The target is the flavin-nucleotide-binding protein from Levilactobacillus.

Target sequence: MHQPQSAVTDFTQIRHFIQDGHVLNLALNNGTYPYVVPVNYGYIFDSDQTLHLYVHGAPVGQKRDLIAHDPHVAFSIVADQAFEHSANSCTYWFKSVLGTGLATLLTDRPAKELALQRLLQHEAGDQAHLDLSGKNLDHLGAIRIDVTHLTAKQHQPQS

Starting minibinder sequence: MKSPSERHRERVRNVLAQFDEVKAAALRRADAAGQLSEELSERLLAEAGVRAREIDRENGIGPDLAEFLHGLFQVDLAQGLKERRDS

The predicted pose of the binder on its target:
């Protein structure tokens, strides 16, 4: 018997889903059809539990242009994907977060440094550190997404 | 058998190690040339960028981690050129 998919509302579990994910599918308004692009991300949860996501991008390009025109974005993160197959069944396991947010193109140096540091730490570990002191960051693009709403769900083996 | 999280951590380690090798090779070429010129810096950066895209493609999920590291390398090369000009 398959474990049913269930909504996840526990903040601690949602935080773990964000921590366990690595690729964020970013959806941007682009007129008739949305623009969707996979990116790596970093994140912070504020003291009021608000989620902020950080993504890297060139200082010019399609992501930047679309965000400058319309900062409303959507995203999805999927973690712990696994496929299980037997003679008479197939099951797909996952954890997912879907959300919406407001994107900001970061130009302030402290904000840019924070974004780049969080992005590296999420992928390389909390002890990873960038020494950016004295360096010109104009060639690096960084985007903050202030999450306005999110939902989460999972489909996991019954323990 | 490796879990999905263990496979991802291994891919991250591979990307970091591969791009460290790209930077090390570029810096050895700069050392061999005696000084970092704007022309050499542009070539090293362009070659590193090609390798970054290959590294991301070869290692799967995480579509722009090496490109992120490449952007950081660009910052380092620009700082090196500024220090040379100011000395």
């Amino acid at each position: 018997m398959h474990q049913p998919q269930s909504a996840v509302t526990d903040f601690t579990q949602i935080r773990h889903f964000i921590q366990d994910g690595h690729v964020l599918n970013l959806a941007l308004n682009n007129g008739t059809y949305p623009y969707v692009v996979p990116v790596n991300y970093g994140y912070i949860f504020d003291s009021d539990q608000t989620l902020h996501l950080y993504v890297h991008g060139a200082p010019v390009g399609q992501k930047r242009d679309l965000i400058a025109h319309d900062p409303h974005v959507a995203f999805s993160i999927v973690a712990d994907q696994a496929f299980e197959h037997s003679a008479n069944s197939c099951t797909y396991w996952f954890k997912s977060v879907l959300g919406t947010g407001l994107a900001t193109l970061l130009t302030d140096r402290p904000a840019k440094e924070l974004a780049l540091q969080r992005l590296l730490q999420h992928e390389a570990g909390d002890q990873a550190h960038l020494d950016l002191s004295g360096k010109n960051l104009d060639h690096l693009g960084a985007i903050r997404i202030d999450v306005t709403h999110l939902t989460a769900k999972q489909h996991q083996p019954q323990s | 058998m490796k879990s999905p999280s263990e496979r991802h951590r291994e891919r991250v380690r591979n990307v970091l190690a591969q791009f460290d090798e790209v930077k090390a090779a570029a810096l050895r070429r700069a050392d061999a040339a005696g000084q970092l010129s704007e022309e050499l810096s542009e070539r090293l950066l362009a070659e590193a960028g090609v390798r970054a895209r290959e590294i991301d493609r070869e290692n799967g999920i995480g579509p722009d981690l090496a490109e992120f590291l490449h952007g950081l390398f660009q910052v380092d090369l620009a700082q090196g050129l500024k220090e040379r000009r100011d000395s």

All structures and binding effects here are computed, not measured, and may be mistaken.

What do p.Ser5Gly, p.Pro63Asn and p.Phe68Asp do to the starting binder?

Prediction: They are expected to reduce affinity, and no reliable complex emerges. Ser5, in helix 1, has no stable contact. In helix 3, Pro63 rests on target Val23, Pro38 and Val39, and Phe68 on target His56, Leu116, Leu119 and Leu120. A charge among those leucines is probably costly, though its effect is not isolated.

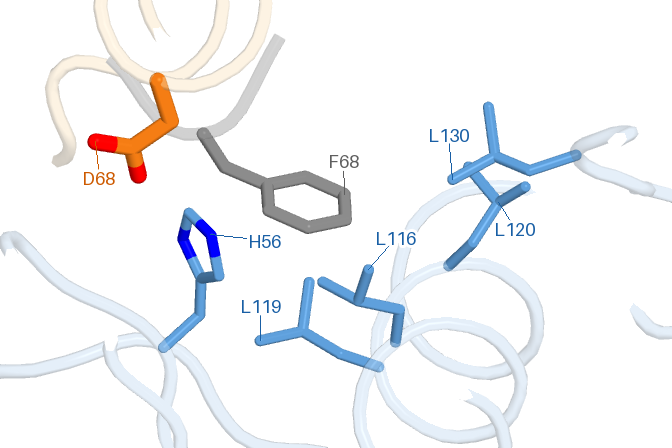
Binder p.Phe68Asp near target His56, Leu116, Leu119 and Leu120, with the old side chain gray, the new orange and target residues blue. These views use one predicted model apiece and draw its polar contacts as dashes; a bond that most other predictions lack is treated as absent in the text.

How does the starting binder respond to p.Asp64Ser with p.Phe68Val?

Prediction: It is less likely to bind, by the model, and its placement becomes uncertain. Asp64, in helix 3, originally hydrogen-bonds to target Asn40. Valine keeps position 68 hydrophobic but may be too short to reach the target's leucines.

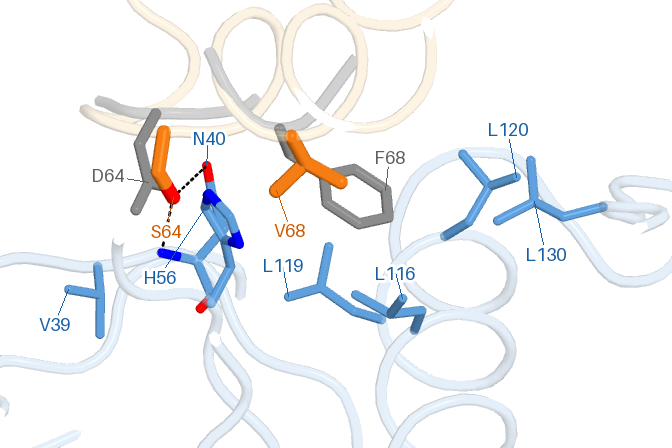
Binder p.Phe68Val and p.Asp64Ser near target Asn40, His56 and Leu119.

What about p.Val12Leu, p.Asp64Pro and p.Leu69Glu?

Prediction: The modelled interface deteriorates, leaving no dependable pose. Leucine may crowd the spot where helix 1's Val12 meets target Glu123 and Ala124, and proline lacks Asp64's carboxylate and backbone NH for bonding to target Asn40. Binder Leu69 has no lasting contact to lose.

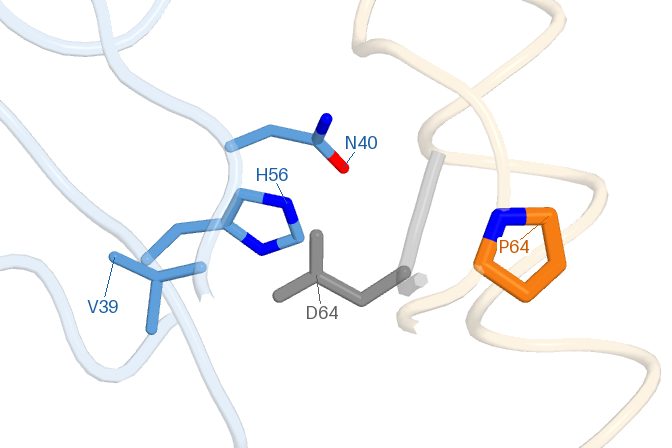
Binder p.Asp64Pro near target Val39, Asn40 and His56.

Does p.Glu67Ala change anything?

Prediction: It is predicted to be neutral and is not kept. Either side chain at this helix 3 position only grazes target His56.

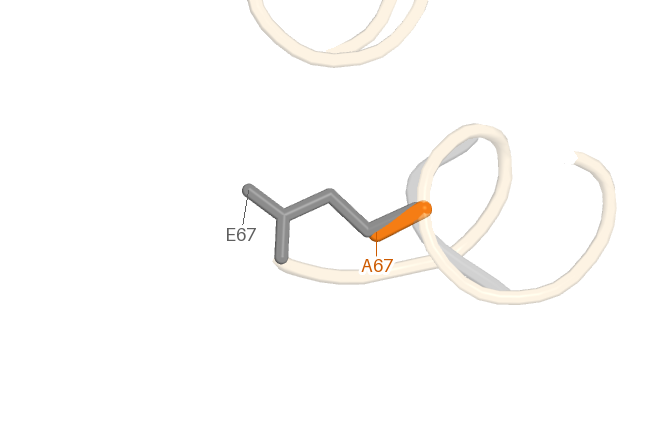
Binder p.Glu67Ala, with no target residue close enough to draw.

What happens when p.Asp64Ser accompanies p.Phe68Tyr?

Prediction: Expected affinity is about the same, so the starting design stays. Ser64 still hydrogen-bonds to target Asn40. Tyr68 preserves the ring's packing and adds a hydrogen bond to the backbone of target Leu116. Since the valine trial also carries Ser64, the comparison favors an aromatic ring at 68.

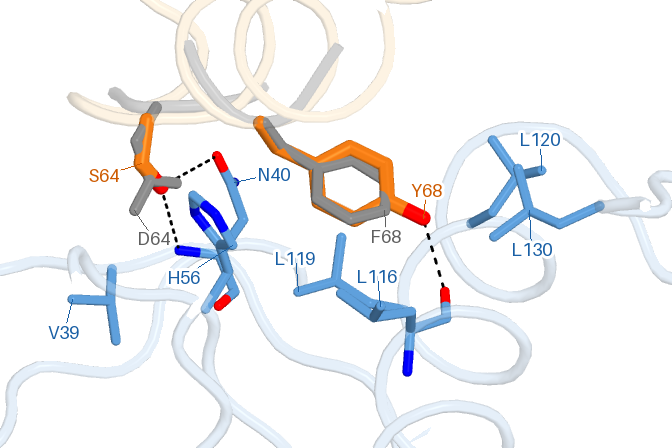
Binder p.Phe68Tyr and p.Asp64Ser near target Asn40, His56 and Leu116.

How do p.Phe68Pro and p.Leu72Pro fare?

Prediction: The pair is expected to hurt, and the binder cannot be placed reliably. It gives up both the Phe68 ring and the Leu72 side chain that leans on target Leu130. Two prolines probably also distort helix 3.

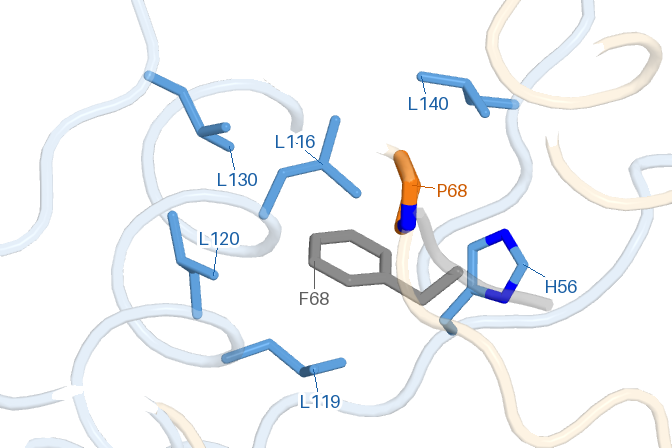
Binder p.Phe68Pro, laid onto the earlier pose, near target His56, Leu119 and Leu130.

What follows from p.Arg13Pro with p.Leu45Glu?

Prediction: They are expected to enhance affinity greatly, giving the best design so far. Pro13, in helix 1, touches target Ala124, whereas arginine had no consistent partner. Position 45, in helix 2, has none before or after. The binder shifts: Arg9 gains hydrogen bonds to the backbones of target Gln19 and His122, and Asp64 meets target Val39. Meanwhile, Pro63 leaves target Pro38 and Val39, and Gln74 leaves target His139. The new seating may explain the gain, but neither substitution can be credited alone.

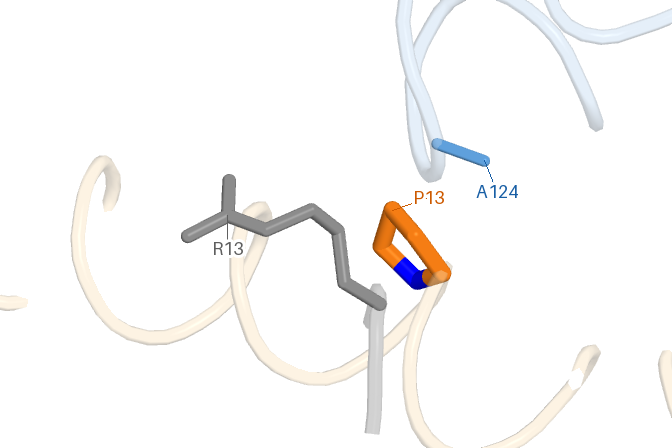
Binder p.Arg13Pro near target Ala124, with the old binder laid onto the new pose.

On this background, what do p.Asp64Ala and p.Leu65Phe do?

Prediction: They are predicted to be deleterious. Ala64 stays against target Val39 but loses the hydrogen bond to target Asn40. Phe65 adds packing with target Asn40 and Leu119, yet Val12 and Pro13 part from target Glu123 and Ala124, respectively. The added bulk apparently fails to repay these losses.

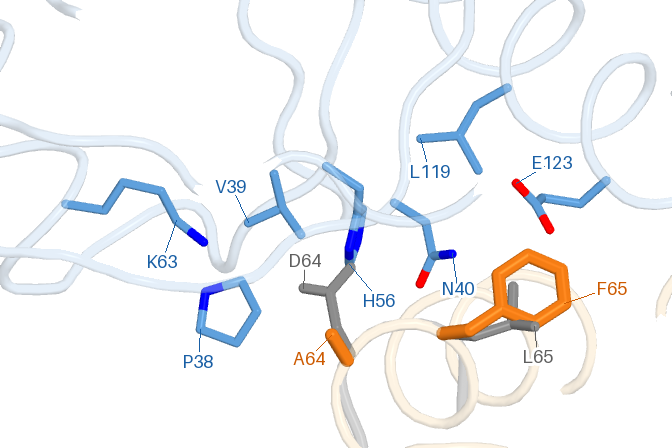
Binder p.Leu65Phe and p.Asp64Ala near target Val39, Asn40, Leu119 and Glu123.

What is the effect of p.Phe68Leu alone?

Prediction: The design is far less likely to bind, by the model, and has no trustworthy pose. Hydrophobicity alone seems insufficient here, as target His56 and the nearby leucines may need a broad, flat ring.

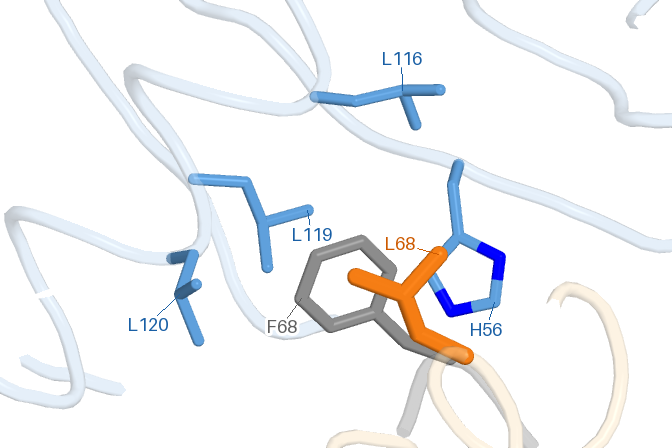
Binder p.Phe68Leu near target His56, Leu116, Leu119 and Leu120.

How about p.Ser3Arg, p.Leu65Phe and p.Glu67Trp together?

Prediction: The modelled interface deteriorates sharply. Arg3, in a loop, forms salt bridges with target Asp20 and Asp80 but approaches the like-charged target Lys95. Phe65 loses the backbone hydrogen bond to target Asn40, and position 67 trades target His56 for Pro38 and Val39. Arg9's bond to the backbone of target His122 and Pro13's contact with target Ala124 also vanish. The new contacts seem worth less than the old.

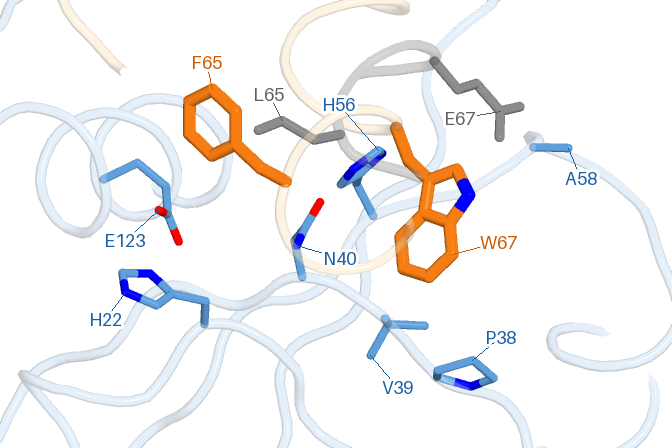
Binder p.Leu65Phe and p.Glu67Trp near target Pro38, Val39, Asn40 and Glu123.

Does p.His8Thr matter?

Prediction: It is expected to make little difference and is not adopted. This helix 1 position still lies against target His22 but loses its hydrogen bond to target Glu123, which appears dispensable.

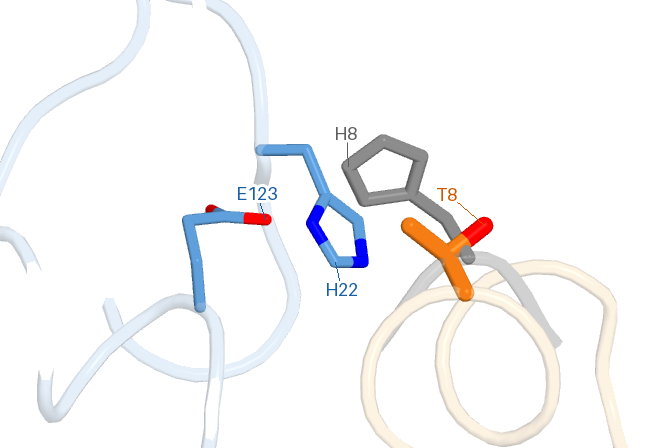
Binder p.His8Thr near target His22 and Glu123.

What does p.Val12Asn do?

Prediction: It is expected to reduce affinity severely, with no convincing complex. Valine fits against target Glu123 and Ala124. Polar asparagine probably pays more to shed its water there.

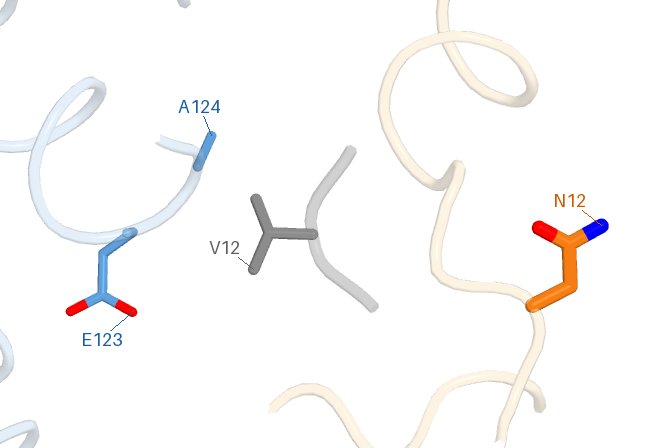
Binder p.Val12Asn, laid onto the earlier pose, near target Glu123 and Ala124.

How does p.Asp76Ser affect the design?

Prediction: It is predicted to be beneficial and joins the best design so far. Asp76, in helix 3, forms a salt bridge with target Lys135, which serine merely brushes. Exposed salt bridges often contribute little, but the contacts do not explain the gain.

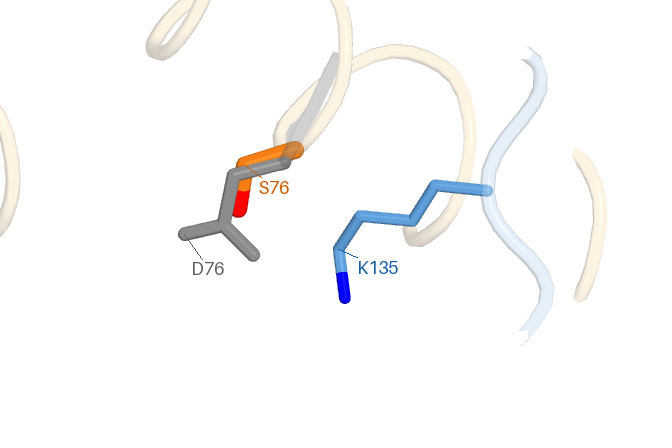
Binder p.Asp76Ser near target Lys135.

What comes of p.Arg11Lys, p.Pro13Arg and p.Asp56Phe?

Prediction: The modelled interface improves, and all three carry forward. The restored Arg13 keeps proline's contact with target Ala124 and adds a hydrogen bond to its backbone, while binder Arg9 also settles against that alanine. Positions 11, in helix 1, and 56, in helix 2, have no persistent target partner either way. Arg13 is a plausible contributor, though not isolated, and proline is evidently not required.

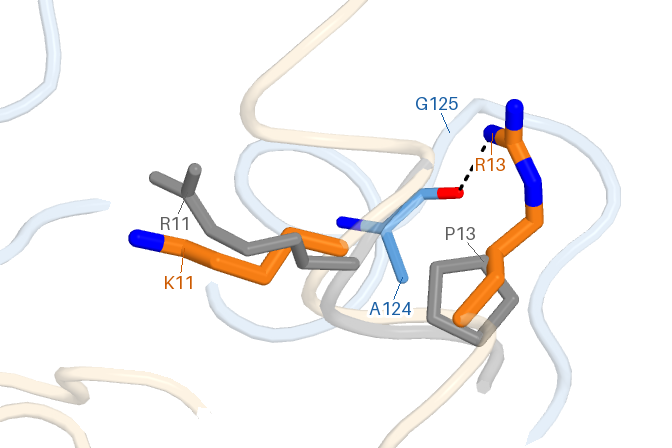
Binder p.Pro13Arg and p.Arg11Lys, with target Ala124 and Gly125.

What happens with p.Phe68Glu?

Prediction: It is expected to hurt badly, and no clear binding mode remains. Glutamate removes the ring and would put a charge among the target's leucines, a likely double penalty.

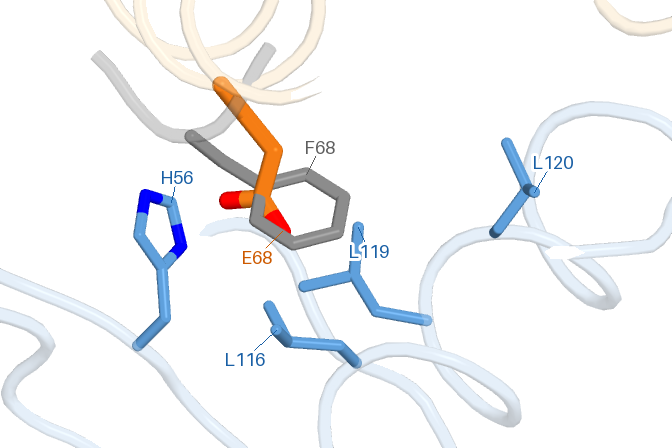
Binder p.Phe68Glu near target His56, Leu116, Leu119 and Leu120.

What if p.Phe68Leu is paired with p.Val75Asn?

Prediction: Binding becomes less likely, by the model. Leu68 reaches target His56 and Leu119 but not Leu116 or Leu120, suggesting an underfilled site. Farther along helix 3, Asn75 exchanges valine's packing against target Lys135 and Leu140 for a hydrogen bond to the backbone of target Asn136. Binder Leu72 picks up target Leu140, apparently without making up the loss.

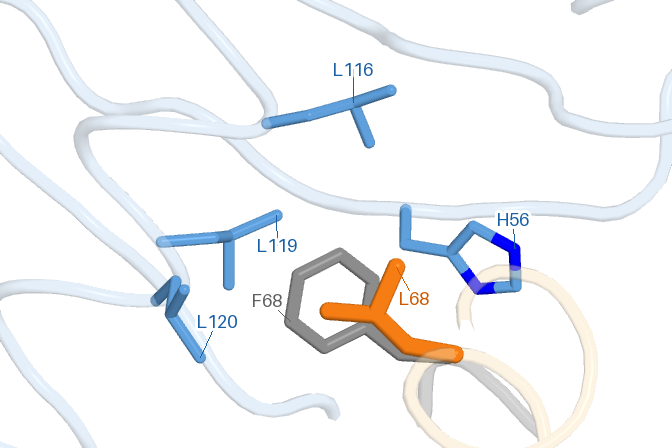
Binder p.Phe68Leu near target His56, Leu116, Leu119 and Leu120.

What does the charge reversal p.Arg9Glu do?

Prediction: It is predicted to be neutral, so Arg9 stays. Glutamate gives up hydrogen bonds to target Gln19 and His122 and contact with target His22, but lies against target Ala124 and Gly125. Elsewhere in helix 1, His8 gains packing with target Glu123, and Ser5 loses target Asp20.

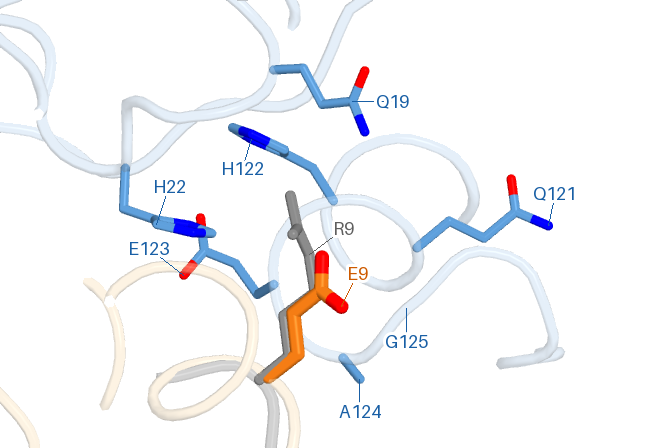
Binder p.Arg9Glu near target Gln19, His122, Ala124 and Gly125.

How do p.Arg9Gln and p.Asp64Ser perform together?

Prediction: Expected affinity hardly moves, and neither is kept. Gln9 loses target Gln19 and His22 but retains the bond to the backbone of target His122 and lies along target Glu123 to Gly125. Ser64 maintains packing with target Val39 and hydrogen bonding to target Asn40, which may explain the tolerance.

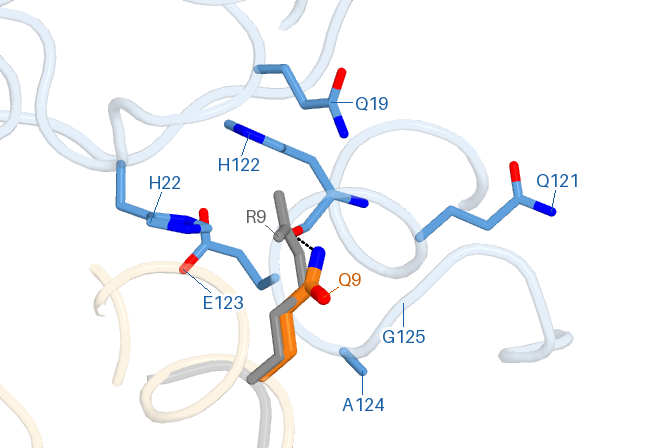
Binder p.Arg9Gln near target His122, Glu123, Ala124 and Gly125.

Which design is best overall?

It carries p.Arg11Lys, p.Leu45Glu, p.Asp56Phe and p.Asp76Ser, with position 13 back to arginine. It has a confidently modelled interface and is predicted to be far more likely to bind than the start. None of these four residues makes a firm target contact, so their effect may be indirect.

Its sequence: MKSPSERHREKVRNVLAQFDEVKAAALRRADAAGQLSEELSERLEAEAGVRAREIFRENGIGPDLAEFLHGLFQVSLAQGLKERRDS

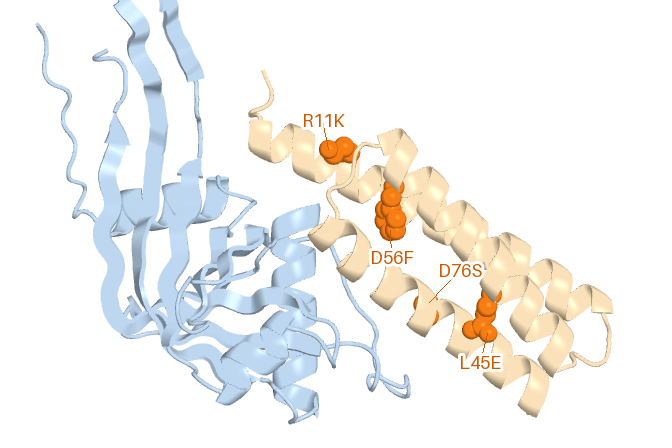
The whole final complex, with the target pale blue, the binder pale orange and side chains that differ from the start as orange spheres.

What does this target want from a binder?

The predictions favor an aromatic ring at binder position 68, phenylalanine or possibly tyrosine, against target His56, Leu116, Leu119 and Leu120, and a compact hydrophobic Val12 against target Glu123 and Ala124. The favored design also sets Leu65 by target Asn40 and Glu123, Leu72 on target Leu130, Val75 by target Lys135 and Leu140, and Arg13 at the backbone of target Ala124. Position 64 suits a small hydrogen-bonding partner for target Asn40, aspartate or serine. Positions 8 and 9 tolerate the replacements tried, and serine is preferred to aspartate at 76.

The predictions argue against charged or smaller aliphatic residues at 68 and asparagine at 12. On the weaker evidence of combined substitutions, they also disfavor new prolines in helix 3 and bulky aromatics at 65 and 67.